# Tuning a helical minibinder against a RelE/ParE family toxin

The target, a type II toxin-antitoxin RelE/ParE family toxin from Pseudomonadota: MASPITVHLAEAAWNDLEDLVNFLLTQGDATAPALVDFPFDGLHVLTHQPGIGRPVDQGLRELVLHRGKSGYIVKYRYLPERAAVRVLRIRHQRQAGYTEREI

The starting binder, 71 residues long: DEDLADLIQEIAEAILLELIGAFSEVERERERREREGRGREREREEREIVAILIIAFILLFRDFRRALRAQ

Backbone model:
């Protein structure tokens, strides 16, 4: 039976996740409904499809997620010898400030 | 203690992934019921509750991470 891939979050990824959550909570009308649009299932897919993100550098991959009106970028490293993924960054597209690859 | 911090980190990641899996299951069930024409307000509330639990966990673990680093 195929085992799920272990997903670890680097310190920066935890900080990114916390920042995103705090940003949504401080919107004044940011409630649980707004947070349902956060792409939690995109992180979950890495436990089964660690190669789903596009390669961007040696060993680094980017998974672009769109949920509702929001876009998110997950940068991660896939470690096949350890059956693991290490999530390095989680950024909202607007927070990343990248405009060169908008689509 | 670094060994304790590593263990807590592993447990937190496992809990986070379990909660995220629960969210994915609630979302899949909602989509199934919508295709069958039986979507309900209760299903929206279930997704909101799981999302709140994930957020509460993330923020709670932030406090623990800060405490561990301060040692």

Two binder helices lie across a mostly helical site. The first meets the target's strand at Val7 to Leu9 and its helix around Phe40. The second runs past target Glu11, Glu18 and Val21, and both touch target Trp14.

All structures and outcomes here come from computational predictions of the interface, not from measurements. Each step makes swaps in the parent sequence, meaning the best binder so far.

## The strand and the Trp14 region

Step 1 is L17F+R65I. Binder Leu17 touches target Val7, while Arg65 forms salt bridges with target Glu11 and Glu18. Predicted affinity increases greatly, and this becomes the parent sequence. Phe17 also reaches target Leu9, Leu43 and Thr47, whereas Ile65 has no lasting contact. Fuller hydrophobic packing is a plausible cause, though neither swap is tested alone.

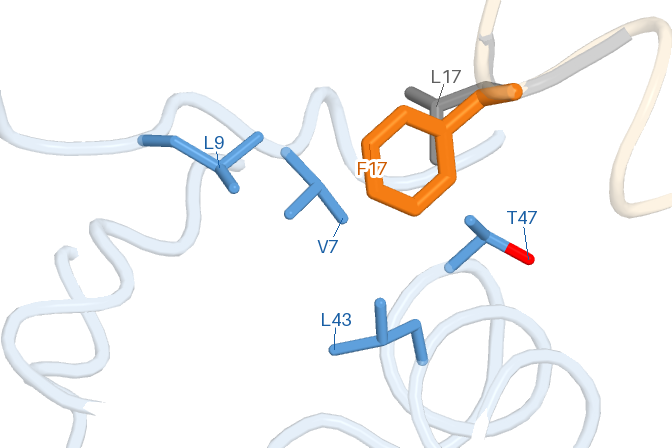
L17F beside target Val7, Leu9, Leu43 and Thr47, with the old side chain gray, the new one orange and target residues blue. Throughout, dashed lines are the polar contacts of just the one model drawn; a bond that most other predictions lack is treated as absent in the text.

Step 2, L16M+F61M, replaces two residues resting on target Trp14. The pair comes out behind in the prediction. Met16 adds target Leu9 and Leu17, but Met61 loses its hold, suggesting that Trp14 favors an aromatic neighbor there.

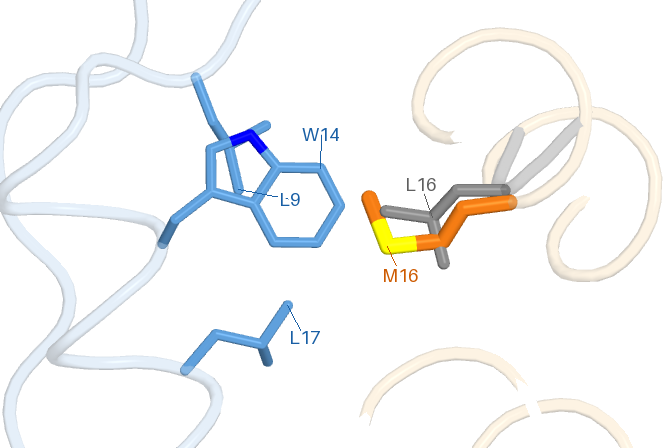
L16M with target Leu9, Trp14 and Leu17.

## Around target Phe40 and Val21

Step 3 tries Q9H+F23Y+I55M. Binder Gln9 grazes the target near Glu11, Phe23 contacts target Val36, Phe40 and Asp41, and Ile55 contacts target Val21 and Phe40. Predicted affinity is essentially unchanged, so the parent sequence stays. His9 remains peripheral, Tyr23 keeps Phe40 and Met55 keeps Val21, probably preserving the main packing.

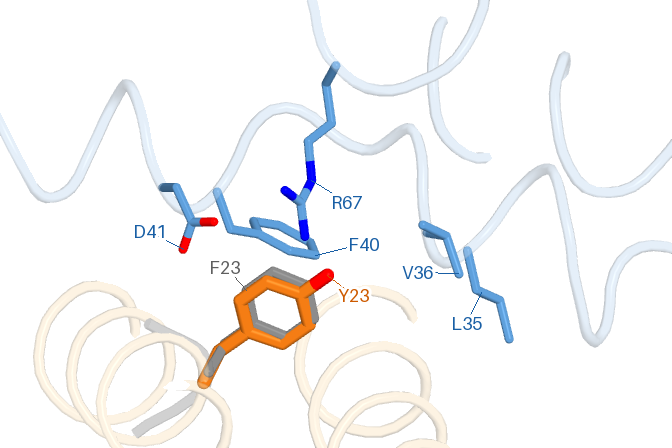
F23Y with target Val36, Phe40 and Asp41.

Step 4, F23I+E27R+I55H, revisits the same two packing residues along with Glu27, which skims target Asp41. It is expected to hurt badly. The binder cannot be placed reliably, so no contacts explain the result. Losing a ring at 23 or putting polar histidine into a hydrophobic patch could be responsible.

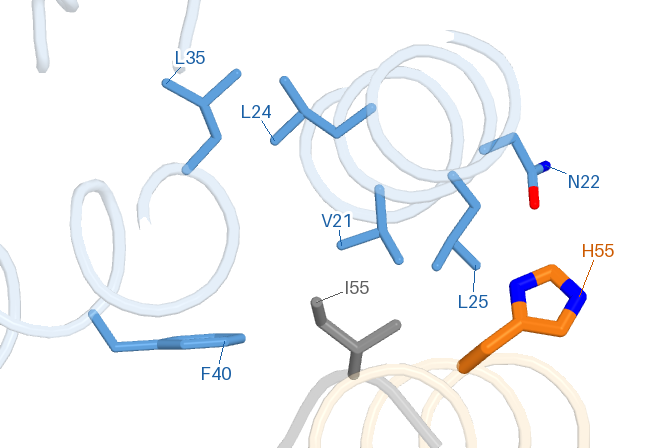
I55H with target Val21, Leu35 and Phe40.

In step 5, F23Y+S24V+F61Y, the outgoing residues lie against target Phe40, His44 and Trp14, respectively. The combination is predicted to boost binding and is carried forward. The tyrosines keep Phe40 and Trp14, while Val24 touches target Asp41 as well as His44. Keeping both rings while enlarging residue 24 may improve the fit.

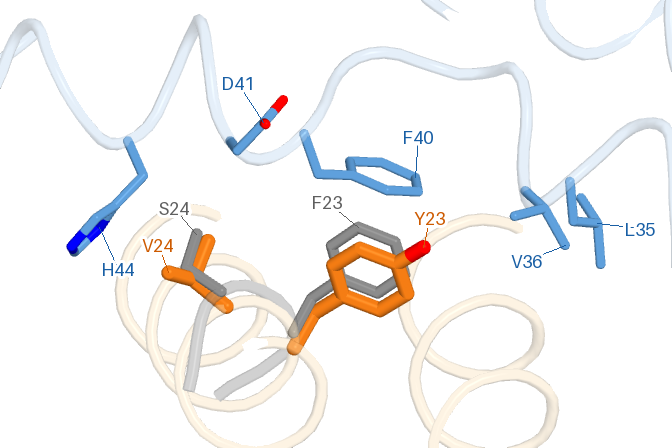
F23Y+S24V with target Phe40, Asp41 and His44.

Step 6, I54M+I55M+I58L, replaces isoleucines touching target Phe40, the Val21 patch and Leu17, respectively. Predicted affinity decreases sharply. Met54 keeps Phe40, Met55 loses target Leu25 and Leu35, and Leu58 adds target Trp14. Isoleucine's compact, beta-branched shape may fit best, and since step 3 tolerates I55M, suspicion leans toward 54 and 58.

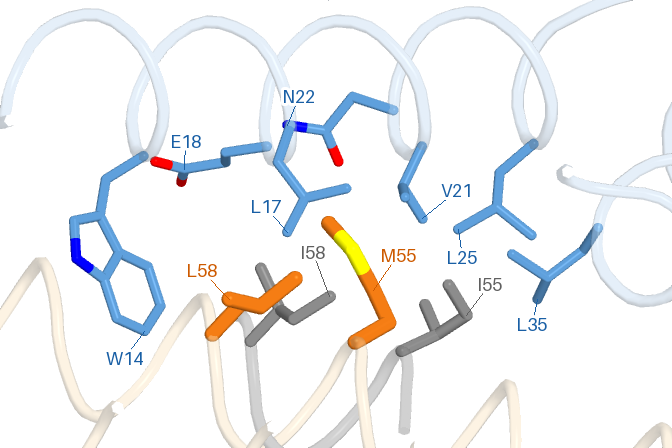
I55M+I58L with target Trp14, Leu17, Val21 and Leu25.

Step 7 is I20W+Y61I+R66H. Binder Ile20 nestles among target Phe40, Leu43 and His44, Tyr61 meets target Trp14, and Arg66 pairs with target Glu18. This design falls far behind in the prediction, with no dependable placement. Crowding at 20, a missing ring and a lost charge are all possible causes.

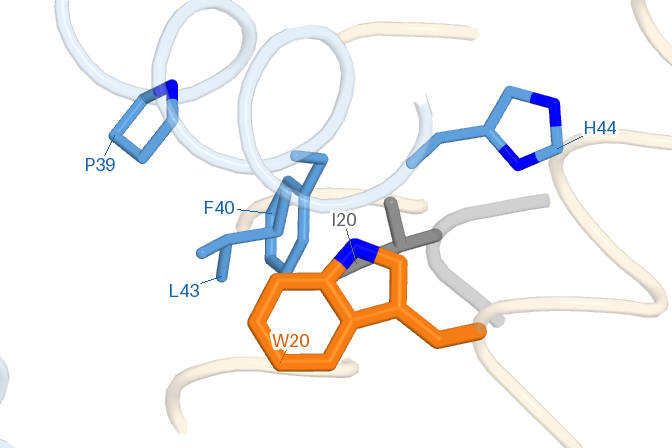
I20W with target Phe40, Leu43 and His44.

## Target Glu11, Trp14 and Glu18

Step 8, R28D+Y61R, changes an arginine that brushes target His44 and the tyrosine on target Trp14. It is predicted to diminish binding. Asp28 finds no stable partner, while Arg61 keeps Trp14 and bridges target Glu11 and Glu18. Binder Arg62 loses its own bridge to Glu11, so the new arginine may compete with it while also giving up aromatic packing.

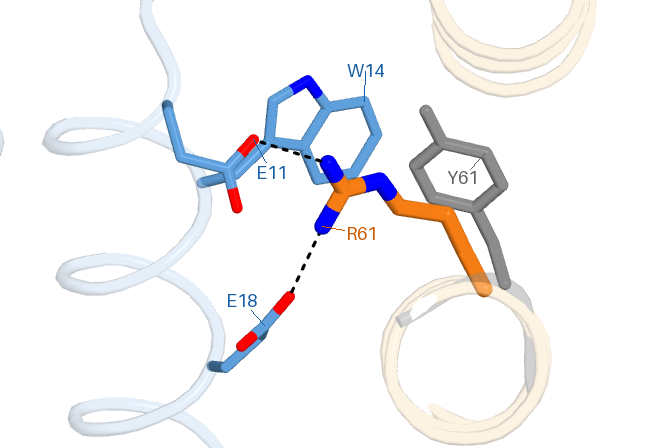
Y61R with target Glu11, Trp14 and Glu18.

Step 9 makes E13D+F17E+R62K. Binder Glu13 hydrogen-bonds to target His8 and the Leu9 backbone, Phe17 covers target Val7, Leu43 and Thr47, and Arg62 bridges target Glu11 and Glu18. Predicted affinity decreases. Asp13 preserves the strand bonds, but Glu17 retains only Thr47 and Lys62 makes neither bridge. Either loss could matter, and lysine may lack the broad charged head needed to span two carboxylates.

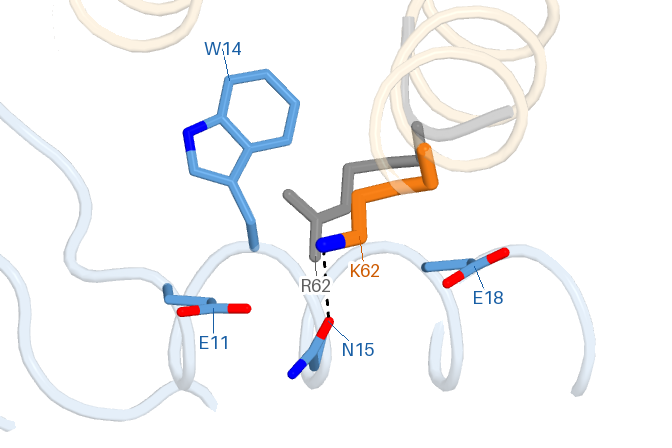
R62K with target Glu11, Trp14, Asn15 and Glu18.

Step 10, I58M+R62Y, alters the isoleucine on target Leu17 and the same bridging arginine. The swaps are expected to hurt considerably. Met58 extends to target Trp14 and Phe38, and Tyr62 keeps a hydrogen bond to target Asn15 but cannot form salt bridges. Lost charge pairing or a poorer shape at 58 may outweigh the added contacts.

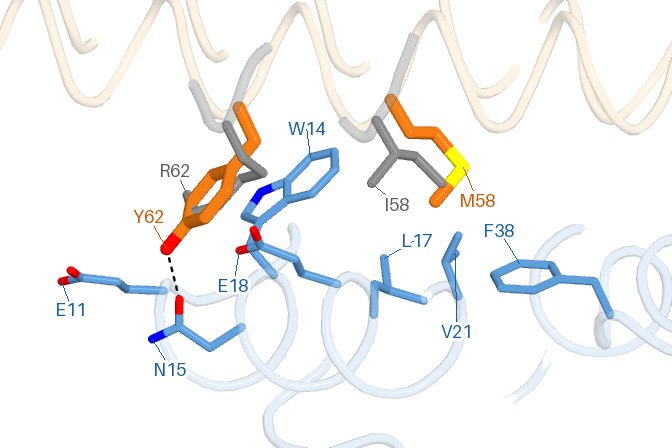
I58M+R62Y with target Glu11, Trp14, Leu17, Glu18 and Phe38.

Step 11, E13F+I54F+R62L, replaces the binder's partners for the target's strand, Phe40 and glutamate pair. Predicted affinity drops steeply, and the binder shifts position. Phe13 and Leu62 both lean on target Trp14, while Phe54 makes no consistent contact. The lost polar bonds may have helped hold the helices in register.

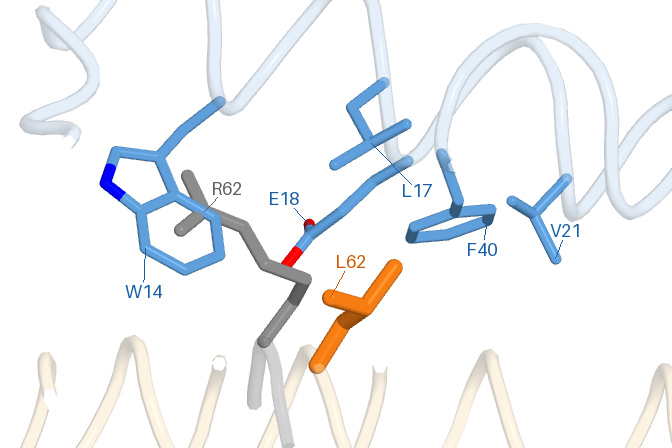
R62L with target Trp14, Leu17 and Glu18, the old binder overlaid on the new pose.

Step 12 is G21L+R62I+R69E. Binder Gly21 lies at the edge of target His44, and both arginines pair with target Glu11. The result comes out behind in the prediction. Leu21 adds little, Ile62 packs without salt bridges, and Glu69 sits close to Glu11. This acidic patch probably disfavors the shift toward negative charge.

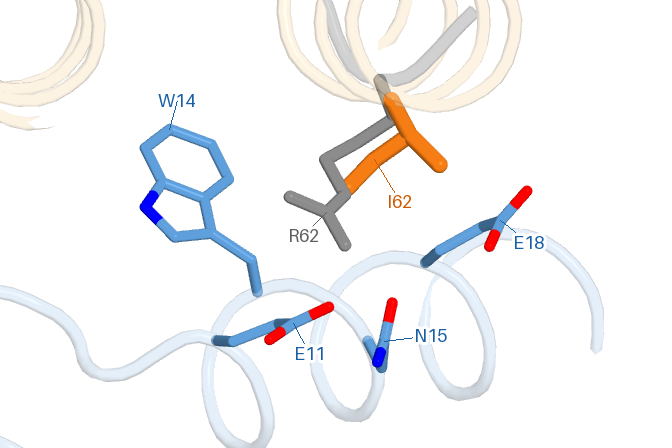
R62I with target Glu11, Trp14 and Glu18.

## From the strand to the Phe40 helix

Step 13, E13D+F17M, returns to the residues on target His8 and the Val7 patch. Predicted binding holds about level, and the parent sequence is retained. Asp13 still bonds to the target's Leu9 backbone, and Met17 spans target Val7 and Leu43. Hydrophobic reach seems to matter more than a ring at 17.

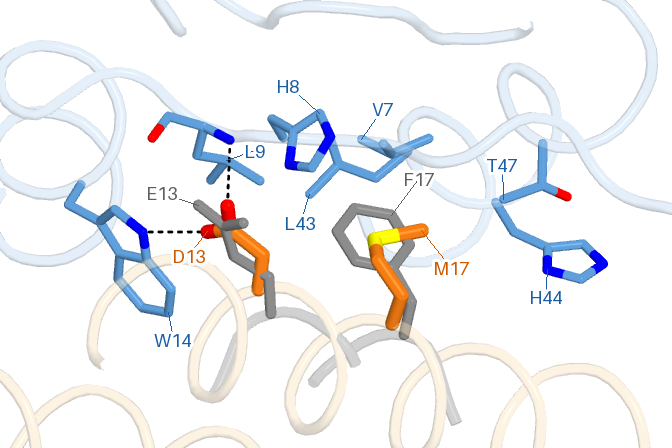
E13D+F17M with target Val7, His8, Leu9 and Leu43.

In step 14, I20S+E48L, binder Ile20 starts among target Phe40, Leu43 and His44, while Glu48 only grazes target Thr31 and Ala32. The pair is predicted to diminish binding severely, and no trustworthy arrangement emerges. Small, polar serine probably leaves a hydrophobic gap, though E48L may contribute.

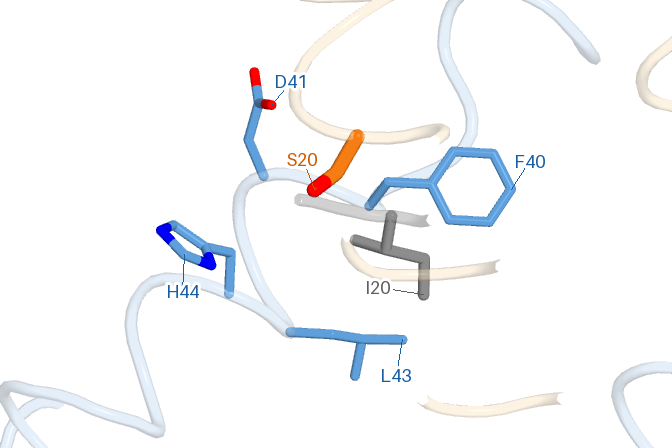
I20S with target Phe40, Leu43 and His44.

Step 15 tries F17M+E27R+R69A. Binder Phe17 covers the target's Val7 patch, Glu27 has no regular partner, and Arg69 pairs with target Glu11. Predicted affinity increases, giving a new parent sequence. Met17 keeps target Val7 and Leu43, Ala69 loses contact, and Arg27 bridges target Asp37 and Asp41. The charge reversal is the likeliest contributor, which would mean its companion swaps overwhelm it in step 4.

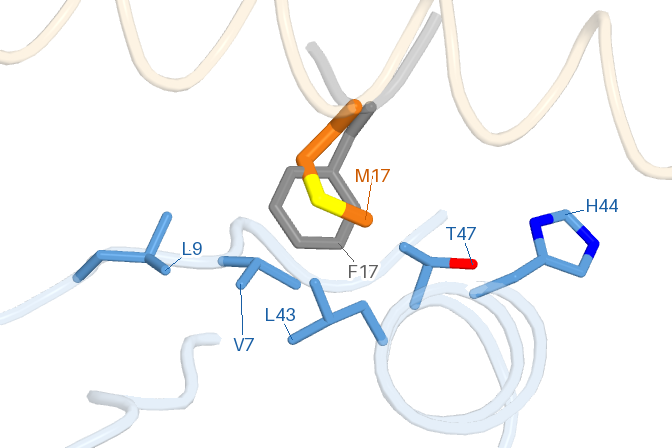
F17M with target Val7, Leu43 and Thr47.

## The flanks of target Trp14

Step 16 is E13D+E18S+F57L. Binder Glu13 bonds to the target's strand, binder Glu18 has no lasting contact, and Phe57 brushes target Trp14. The design lands far behind in the prediction. Asp13 trades its hydrogen bond with target His8 for one with Trp14, Ser18 stays uninvolved, and Leu57 settles against Trp14. These contacts do not explain so large a loss, especially as step 13 tolerates E13D.

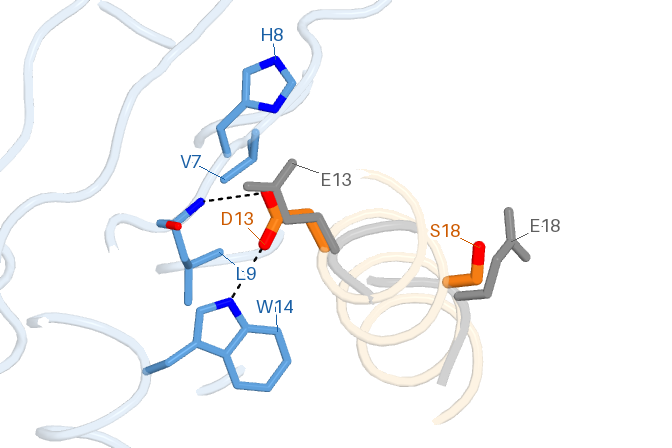
E13D+E18S with target Val7, His8, Leu9 and Trp14.

Step 17, A12W+I58L+L59Y, replaces residues touching target Trp14, Leu17 and Val21. It is expected to hurt greatly. Trp12 stays on Trp14, Leu58 reaches it too, and Tyr59 leaves Val21 to hydrogen-bond with target Asn22. Crowding around Trp14 or poorer packing at Val21 may be the cost.

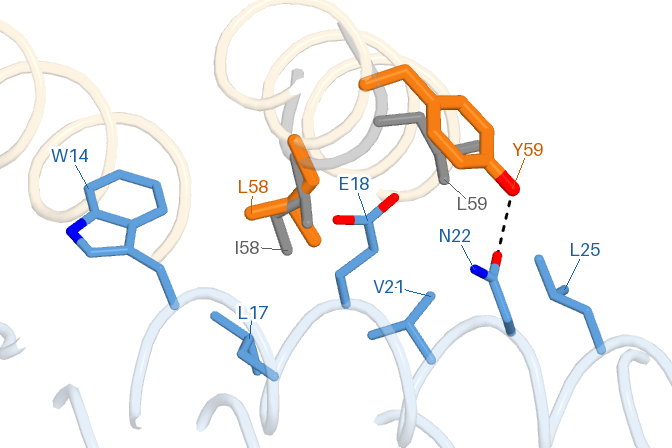
I58L+L59Y with target Trp14, Leu17, Val21 and Asn22.

## The whole interface

The best design comes from step 15 and is far ahead of the start in the prediction, with a confidently modelled interface. It carries L17M+F23Y+S24V+E27R+F61Y+R65I+R69A.

Its sequence: DEDLADLIQEIAEAILMELIGAYVEVRRERERREREGRGREREREEREIVAILIIAFILLYRDFIRALAAQ

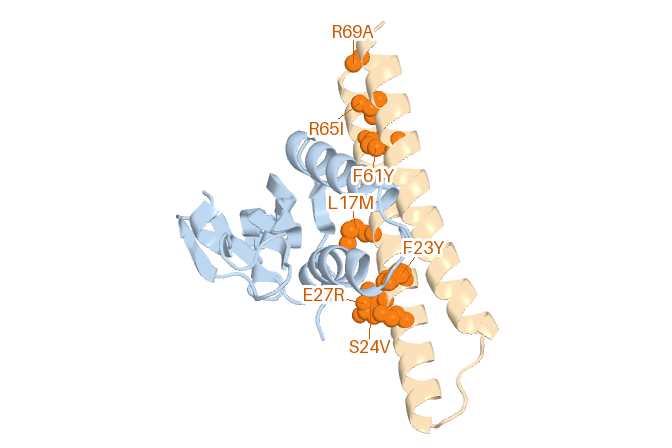
The final complex, with the target pale blue, the binder pale orange and side chains that differ from the start as orange spheres.

The predictions favor a closely fitted hydrophobic center, although every preference is inferred from grouped swaps. On the binder, that means methionine or phenylalanine at 17 to span target Val7 and Leu43, valine at 24 against target His44, and isoleucines at 20, 54, 55 and 58. Aromatic rings suit positions 23 and 61, facing target Phe40 and Trp14.

Around that center, they favor binder Glu13 bonding to the target's strand, Arg62 beside target Glu11 and Glu18, and Arg27 facing target Asp37 and Asp41. They argue against very bulky or small polar residues at 20, acids at 17 or 69, reshaping Ile58, and replacing Arg62, even with lysine.